# Nanobody variants against the ribosomal silencing factor RsfS

The nanobody covers a patch of RsfS, from Bacteroidota, where beta strands meet a helical segment and neighboring loops. Aromatic and aliphatic side chains make up much of this surface, with acidic residues and histidines among them. Every complex described here is a computed structure, and every outcome is a prediction drawn from it, not a measurement.

Target sequence: MNKTQVSAPGKLDRIIIDCIQEKKGADIVQINLSNIDNSVCEFFIIAHGDSSTQVKAIAAHIEDYLRKQHKIRPLHTEGYENAQWVLLDYNSIVVHIFQQETREYYKLEELWADAELEKISETGREEF

Starting nanobody: QVQLVESGGGMVQPGGSLRLSCAASGFRSYLIAMSWVRRAPGKGPEWVSYIDLYRGKTIYADSVKGRFTISRDNAKNTLYLQMNSLKPEDTALYYCARHGLMGPSEIAYWGQGTQVTVSS

Predicted structure:
């Protein structure tokens, strides 16, 4: 891959996205809520894995990396038991890691059609 | 630690209104689906209303449609039930309930309840 997107060091949203990419999380979406009234956070980050094992691995990697490298712990986590949907609440950022089927059922992104939404490219290039 | 504390109950005449509140702590109510459930004297629990996470839909039992409105205030982490046109059959202990992530089939936590009594 010849194209690199450089982000500022220490930005929490980019760190979380990198963690998801390292564990091959799919279809990463960042939703900017900064300008939405009555919002309790700045960003949602949404992605999916293909199995409960991969969903757990993605979520656990985010937690382990943030704790070890940045001493950041979530306010609340939920859904690890069956890992169809894991929620990590980092206050300013809320992370949702789904199994793909569960993501397609709940369609969380569609609730925010009026917000700025950015799809995160895995390669930076489209191929025909 | 998840906690739910209901308030706003009381005595009211038929046709009156009350607003119930549920103060949530240990989680942010915006992120999780929530419900109101009631238990009338001598009866089992009856589901009243549901609000999905985020901007999700609200759903009501047929017995309260058009009279009750569920809502929440994200800044106060508080769930509400506005009850209008109250009837004697609405007399019950009203509970705030928190679901798990997978929607209405799973209630994980309950509050202590607040009593609503509708009588002349």
């Amino acid at each position: 891959m010849n194209k690199t997107q450089v982000s500022a060091p220490g930005k929490l949203d980019r760190i979380i996205i990198d963690c998801i990419q390292e564990k091959k999380g799919a279809d990463i979406v960042q939703i900017n809520l900064s300008n939405i009234d009555n919002s309790v956070c700045e960003f949602f980050i949404i992605a999916h894995g293909d199995s409960s094992t991969q969903v757990k691995a993605i979520a656990a990697h985010i937690e382990d990396y943030l704790r070890k490298q940045h001493k950041i712990r979530p306010l609340h986590t939920e859904g690890y038991e069956n890992a169809q949907w894991v929620l990590l609440d980092y206050n300013s950022i809320v992370v949702h890691i789904f199994q793909q089927e569960t993501r397609e059922y709940y369609k969380l992104e569609e609730l925010w059609a009026d917000a700025e939404l950015e799809k995160i490219s895995e390669t930076g290039r489209e191929e025909f | 630690q998840v906690q739910l504390v209901e308030s706003g109950g009381g005595m009211v005449q038929p046709g009156g209104s009350l607003r119930l509140s549920c103060a949530a702590s240990g989680f942010r109510s915006y992120l999780i689906a929530m419900s109101w459930v009631r238990r009338a004297p001598g009866k089992g629990p009856e589901w009243v209303s549901y609000i999905d996470l985020y901007r999700g839909k609200t759903i009501y039992a047929d017995s309260v449609k058009g009279r009750f409105t569920i809502s929440r205030d994200n800044a106060k982490n508080t769930l509400y039930l506005q009850m209008n046109s109250l009837k004697p059959e609405d007399t019950a202990l009203y509970y705030c309930a928190r679901h798990g992530l997978m929607g209405p089939s799973e209630i994980a936590y309950w509050g202590q309840g607040t009593q609503v009594t509708v009588s002349s």

Numbering is sequential along each chain and follows no antibody scheme. Each candidate is made from the incumbent, the best design so far, by mutations in the nanobody's binding loops, CDR1, CDR2 and CDR3.

## 1. Phe27 to Met

Phe27, in CDR1, only grazes target His76. With Met there, predicted binding is weaker, and the starting design remains the incumbent. The candidate has no reliable pose, and so faint an original contact does not explain the loss.

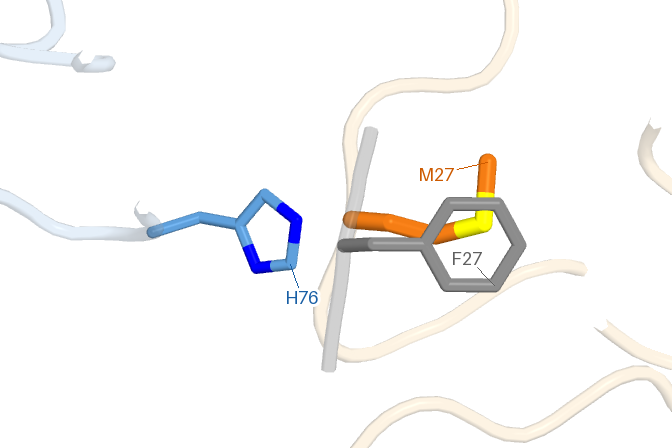
Phe27 to Met beside target His76, with the old side chain gray, the new one orange and target residues blue. Here and below, any dashes link polar atoms that lie close in one sampled model; the description keeps to bonds found in a majority of the models.

## 2. Tyr54 to Leu and Met102 to Gly

Tyr54 of CDR2 lies against target Phe44, His96, Leu108, Leu111 and Trp112, hydrogen-bonding to His96. Met102 of CDR3 contacts target Gln84, Trp85, Thr102 and Tyr106, and its backbone hydrogen-bonds to Tyr106.

The calculation disfavors the pair, and its placement is uncertain. Both mutations remove side-chain surface that probably supports packing, but their effects cannot be separated.

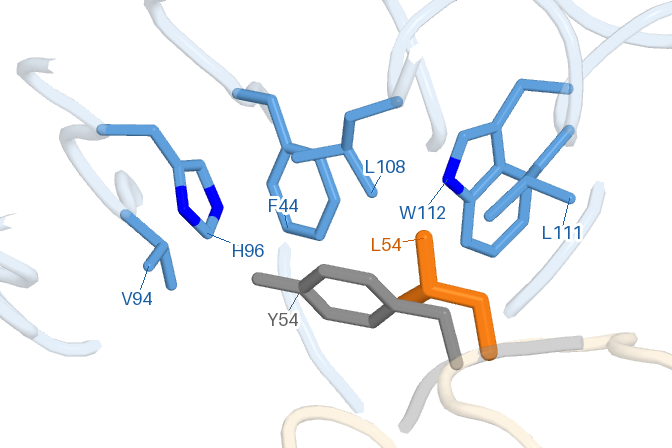
Tyr54 to Leu among target Phe44, His96, Leu108, Leu111 and Trp112.

## 3. Leu31 to Val

Leu31, in CDR1, rests on the target's strands at Leu87, Asp89 and Val94. The Val candidate is a much poorer predicted binder. No dependable pose emerges, but Val, shorter and branched nearer the backbone, may fail to reach this surface.

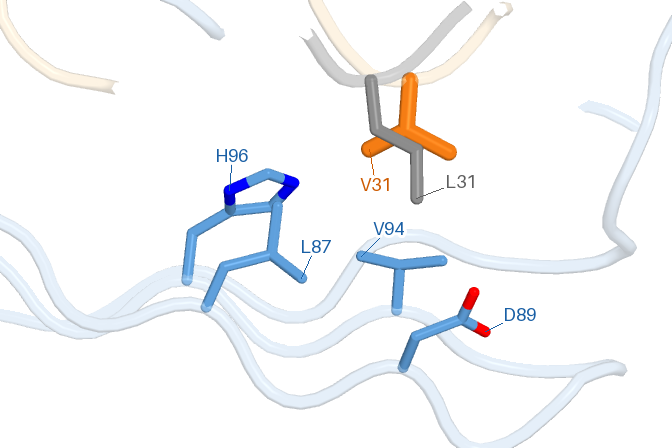
Leu31 to Val with target Leu87, Asp89, Val94 and His96.

## 4. Arg98 to Gly and Gly100 to Asp

In CDR3, Arg98 forms a salt bridge with target Glu78, which binder Gly100 just brushes. Predicted binding is far weaker with these mutations. The new contacts are unresolved. Removing a positive charge and adding a negative one near a glutamate plausibly turns attraction into repulsion, though neither change is tested alone.

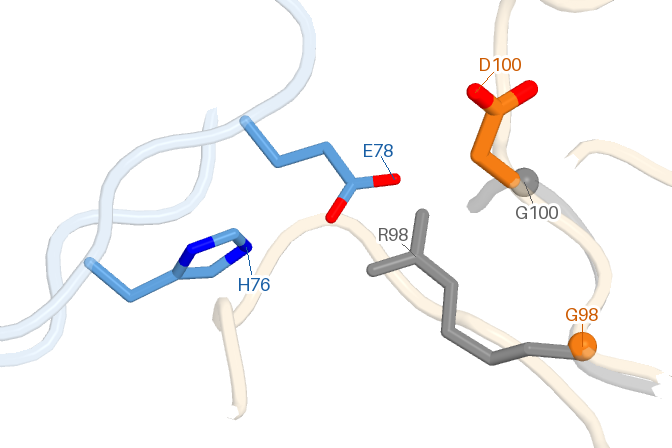
Arg98 to Gly and Gly100 to Asp, overlaid on the incumbent's pose near target His76 and Glu78.

## 5. Arg55 to His

Arg55 of CDR2 pairs with target Asp114, leans on Trp112 and hydrogen-bonds to the Leu111 backbone. His is predicted to weaken binding greatly, and the complex cannot be placed with confidence. Being shorter and mostly neutral, His probably cannot reproduce the salt bridge.

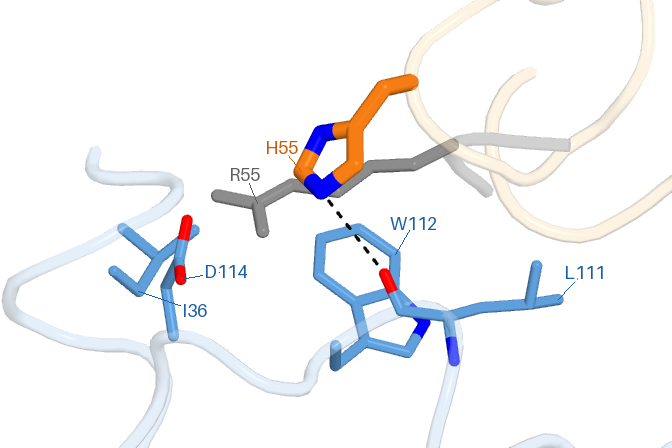
Arg55 to His near target Leu111, Trp112 and Asp114.

## 6. Gly56 to Arg

Gly56, also in CDR2, makes marginal contact with target Leu111. Arg here gives a poorer predicted binder. With no trustworthy pose, the cause stays open: a long side chain may crowd the site, or the loop may need glycine's flexibility.

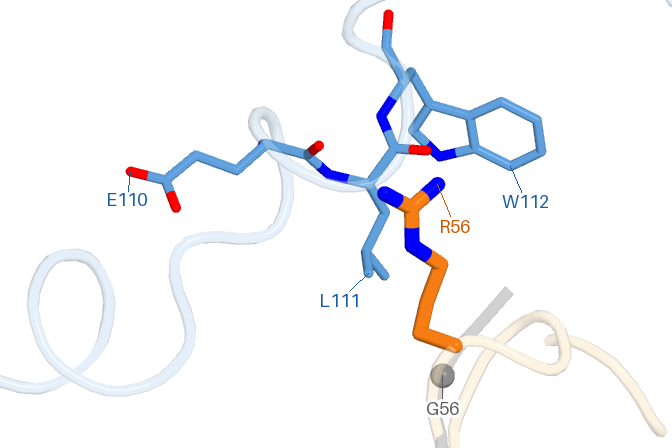
Gly56 to Arg, overlaid on the incumbent's pose beside target Glu110, Leu111 and Trp112.

## 7. Arg28 to His

Arg28 of CDR1 makes a salt bridge with target Asp89. It also touches target Val40 and Asn91 and hydrogen-bonds to their backbones. His is strongly disfavored by the calculation. Its contacts are uncertain, but it likely lacks the reach and charge to maintain this network.

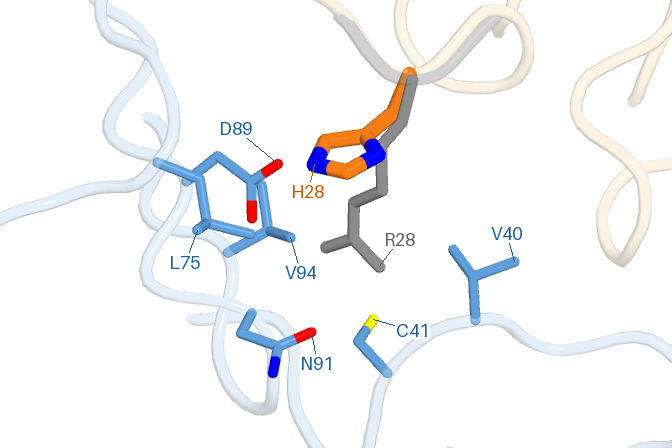
Arg28 to His, overlaid on the incumbent's pose with target Val40, Asp89 and Asn91.

## 8. Tyr54 to Ile

Binder Tyr54, set among target Phe44, His96, Leu108, Leu111 and Trp112, now changes alone. Predicted binding is much weaker, with no well-defined pose. Ile is hydrophobic, so the result suggests that this site also calls for the size or flatness of a ring.

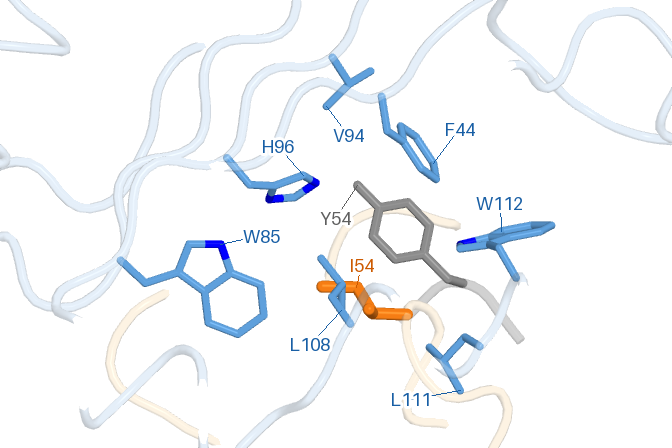
Tyr54 to Ile, overlaid on the incumbent's pose among target Phe44, His96, Leu108, Leu111 and Trp112.

## 9. Ile32 to Phe

Ile32, in CDR1, scarcely reaches target Glu78. Phe is favored by the calculation, and this candidate becomes the incumbent.

The ring lies against target His76 and Glu78, apparently covering strand surface that Ile leaves open. The gain comes although binder Arg28 loses its packing against target Val40, as does binder Leu53 against target Trp85.

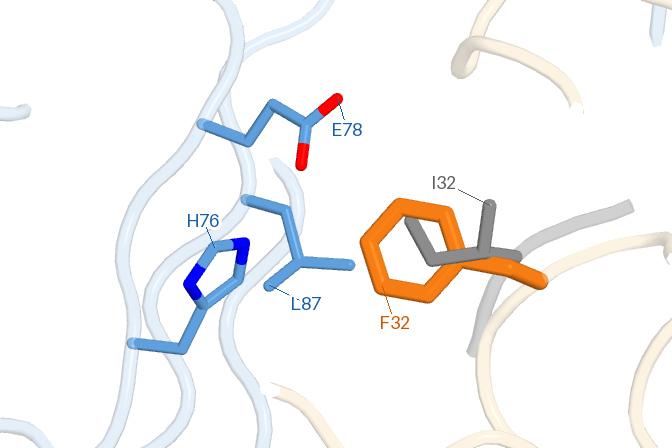
Ile32 to Phe with target His76, Glu78 and Leu87.

## 10. Tyr30 to Phe and Tyr54 to Phe

In the new incumbent's model, Tyr30 of CDR1 contacts target Val40, while Tyr54 of CDR2 contacts only target Trp112. Removing both hydroxyls is predicted to strengthen binding, and both mutations are carried forward.

Phe30 meets target Val40, Phe44 and Trp112, and Phe54 meets target Phe44, Leu108, Leu111 and Trp112. Binder Leu31 also picks up target Phe44. The rings may settle more easily into this nonpolar patch with no hydroxyl to bury, but neither can be credited separately.

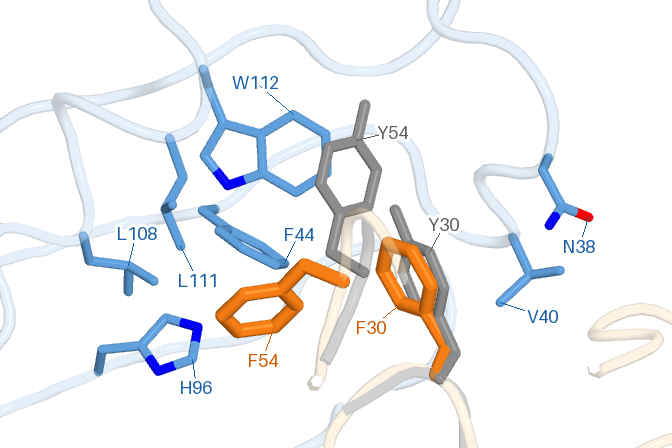
Tyr30 to Phe and Tyr54 to Phe among target Val40, Phe44, Leu108, Leu111 and Trp112.

## 11. Leu53 to Met

Leu53 of CDR2 now only skims target Trp85. The Met candidate is a better predicted binder and takes over as incumbent. Met53 packs against that tryptophan, and binder Arg55 adds packing with target Leu111. The longer, unbranched side chain probably reaches the indole ring more readily.

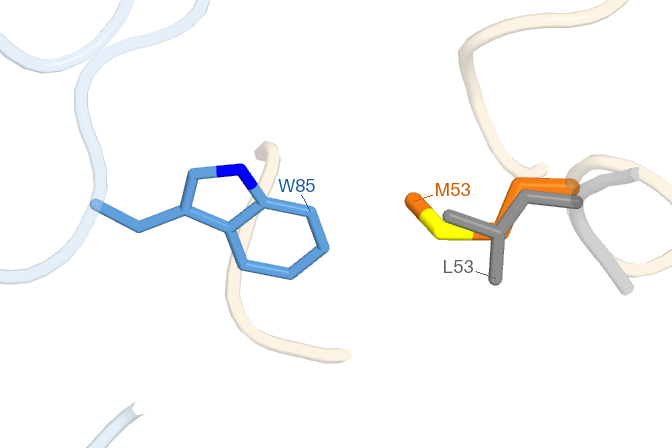
Leu53 to Met beside target Trp85.

## 12. Leu101 to Tyr

Leu101, in CDR3, sits against target Glu78, Trp85 and Leu87. Tyr makes predicted binding far weaker. It keeps target Glu78 and Trp85 but exchanges Leu87 for Gly79, suggesting that the larger side chain cannot take leucine's place on the strands.

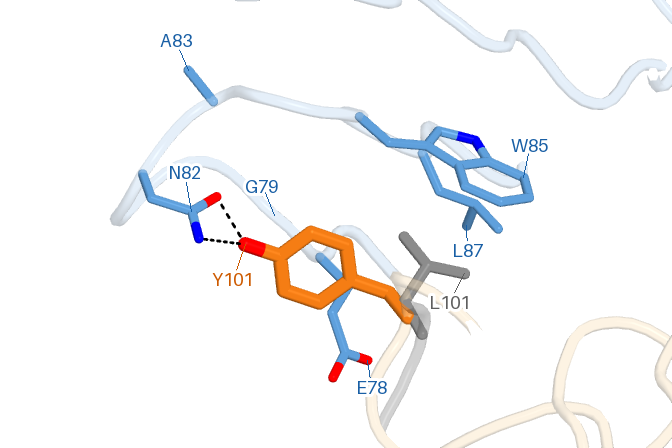
Leu101 to Tyr with target Glu78, Gly79, Trp85 and Leu87.

## 13. Phe54 to Leu

The incumbent's Phe54 contacts target Phe44, His96, Leu108, Leu111 and Trp112. The calculation heavily disfavors Leu, which retains only Phe44 and Trp112.

Binder Phe30 also loses target Phe44 and Trp112 and picks up Cys41. A ring at position 54 may therefore both fill the site and support its neighbor, consistent with the earlier Leu and Ile candidates.

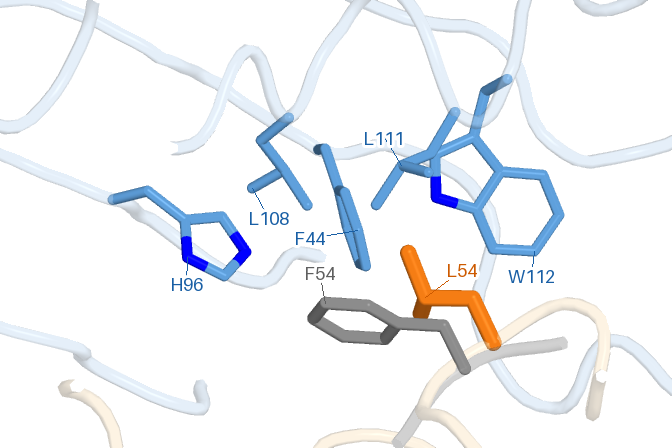
Phe54 to Leu among target Phe44, His96, Leu108, Leu111 and Trp112.

## 14. Arg55 to Gly and Met102 to Ala

Binder Arg55 engages target Leu111, Trp112 and Asp114, while binder Met102 engages target Gln84, Trp85 and Tyr106. The candidate is a far poorer predicted binder.

Gly55 holds no stable contact, Ala102 touches target Trp85 and Tyr106, and the nanobody shifts. Among other changes, binder Met53 moves from target Trp85 to Trp112, and binder Phe32 leaves target His76. Lost anchoring is a plausible cause, though this pair cannot show each mutation's share.

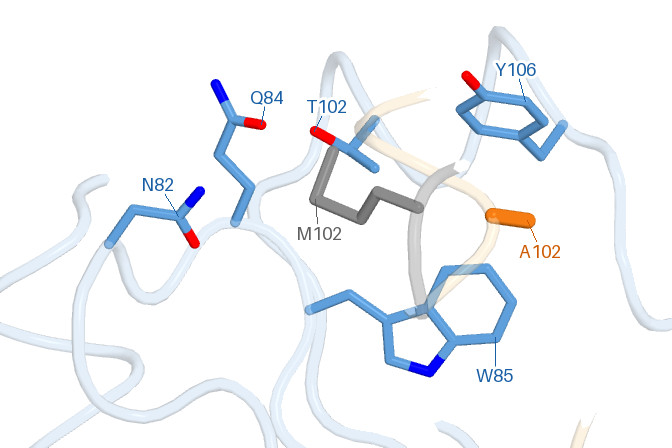
Met102 to Ala in the double mutant, near target Gln84, Trp85 and Tyr106.

## 15. Leu31 to Val and Phe54 to Ile

Binder Leu31 covers target Leu87, Asp89 and Val94, and binder Phe54 occupies the patch around target Phe44 and Trp112. Together the mutations are predicted to weaken binding sharply.

Val31 touches only target Phe44, and Ile54 only target Phe44 and Trp112. Binder Phe30 and Met53 lose their aromatic partners. Each mutation was strongly disfavored alone in the starting design, so both smaller side chains probably contribute.

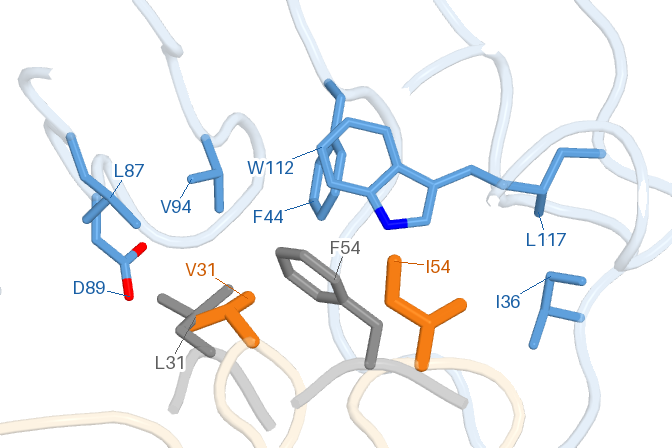
Leu31 to Val and Phe54 to Ile with target Phe44, Leu87, Asp89, Val94 and Trp112.

## 16. Met102 to Ala

Binder Met102, which lies along target Gln84, Trp85 and Tyr106, now changes alone. Predicted binding is weaker.

Ala only brushes target Asn82, Gln84 and Tyr106. The backbones of binder Leu101 and Gly103 take over hydrogen bonding to that tyrosine, apparently without making up for the lost packing. The penalty is smaller than in candidate 14, which suggests that losing Arg55 matters there.

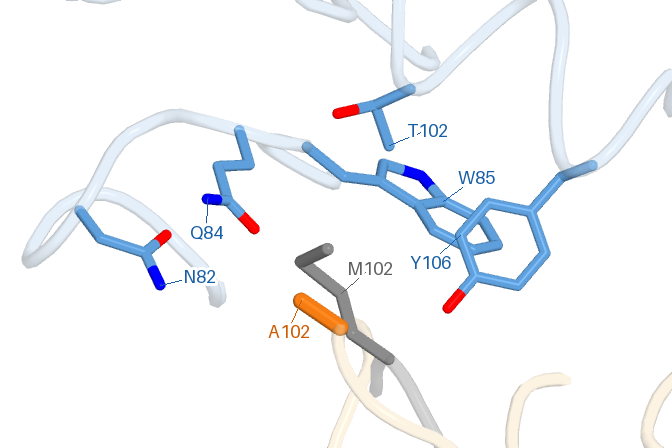
Met102 to Ala near target Asn82, Gln84, Trp85 and Tyr106.

## 17. Gly26 to Glu and Leu101 to Met

The backbone of Gly26, in CDR1, hydrogen-bonds to target His76, and Leu101 of CDR3 contacts target Glu78, Trp85 and Leu87. The pair is strongly disfavored by the calculation. Both new residues keep the same partners, so the contacts do not explain the result, and neither mutation can be singled out.

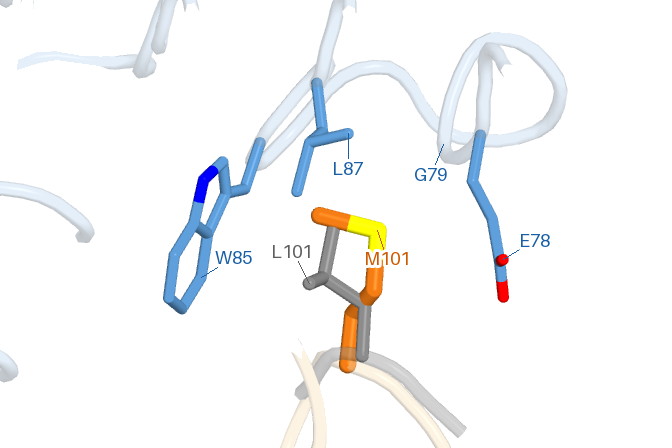
Leu101 to Met with target Glu78, Gly79, Trp85 and Leu87.

## The best design and what the target wants

Candidate 11 is the best overall, carrying Tyr30 to Phe, Ile32 to Phe, Leu53 to Met and Tyr54 to Phe. Its predicted binding is far stronger than the starting design's, and its interface is modelled with confidence.

Final nanobody: QVQLVESGGGMVQPGGSLRLSCAASGFRSFLFAMSWVRRAPGKGPEWVSYIDMFRGKTIYADSVKGRFTISRDNAKNTLYLQMNSLKPEDTALYYCARHGLMGPSEIAYWGQGTQVTVSS

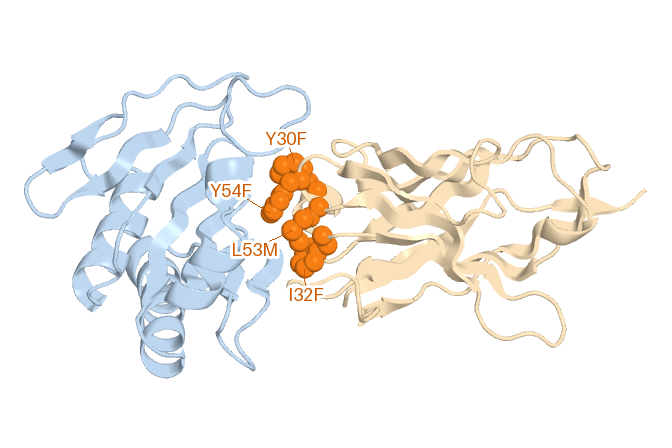
The final complex, with the target pale blue, the binder pale orange and side chains that differ from the start as orange spheres.

The predictions favor a closely fitted hydrophobic center. Phe at binder positions 30 and 54, introduced together, covers the patch around target Phe44 and Trp112. Binder Leu31 and Leu101 suit the strands around target Leu87, and binder Phe32 extends the coverage to target His76 and Glu78. Met at binder positions 53 and 102 supplies long, flexible side chains against target Trp85.

Around this center, the predictions favor keeping Arg at binder positions 28, 55 and 98, opposite target Asp89, Asp114 and Glu78 respectively, though the evidence for 98 comes from a double mutation. They also favor retaining binder Phe27 and Gly56.

The changes to avoid in the binder, by these calculations, are His at 28 or 55, an aliphatic residue at 54, a shorter side chain at 31 or 102, Tyr at 101, and probably added negative charge facing target Glu78.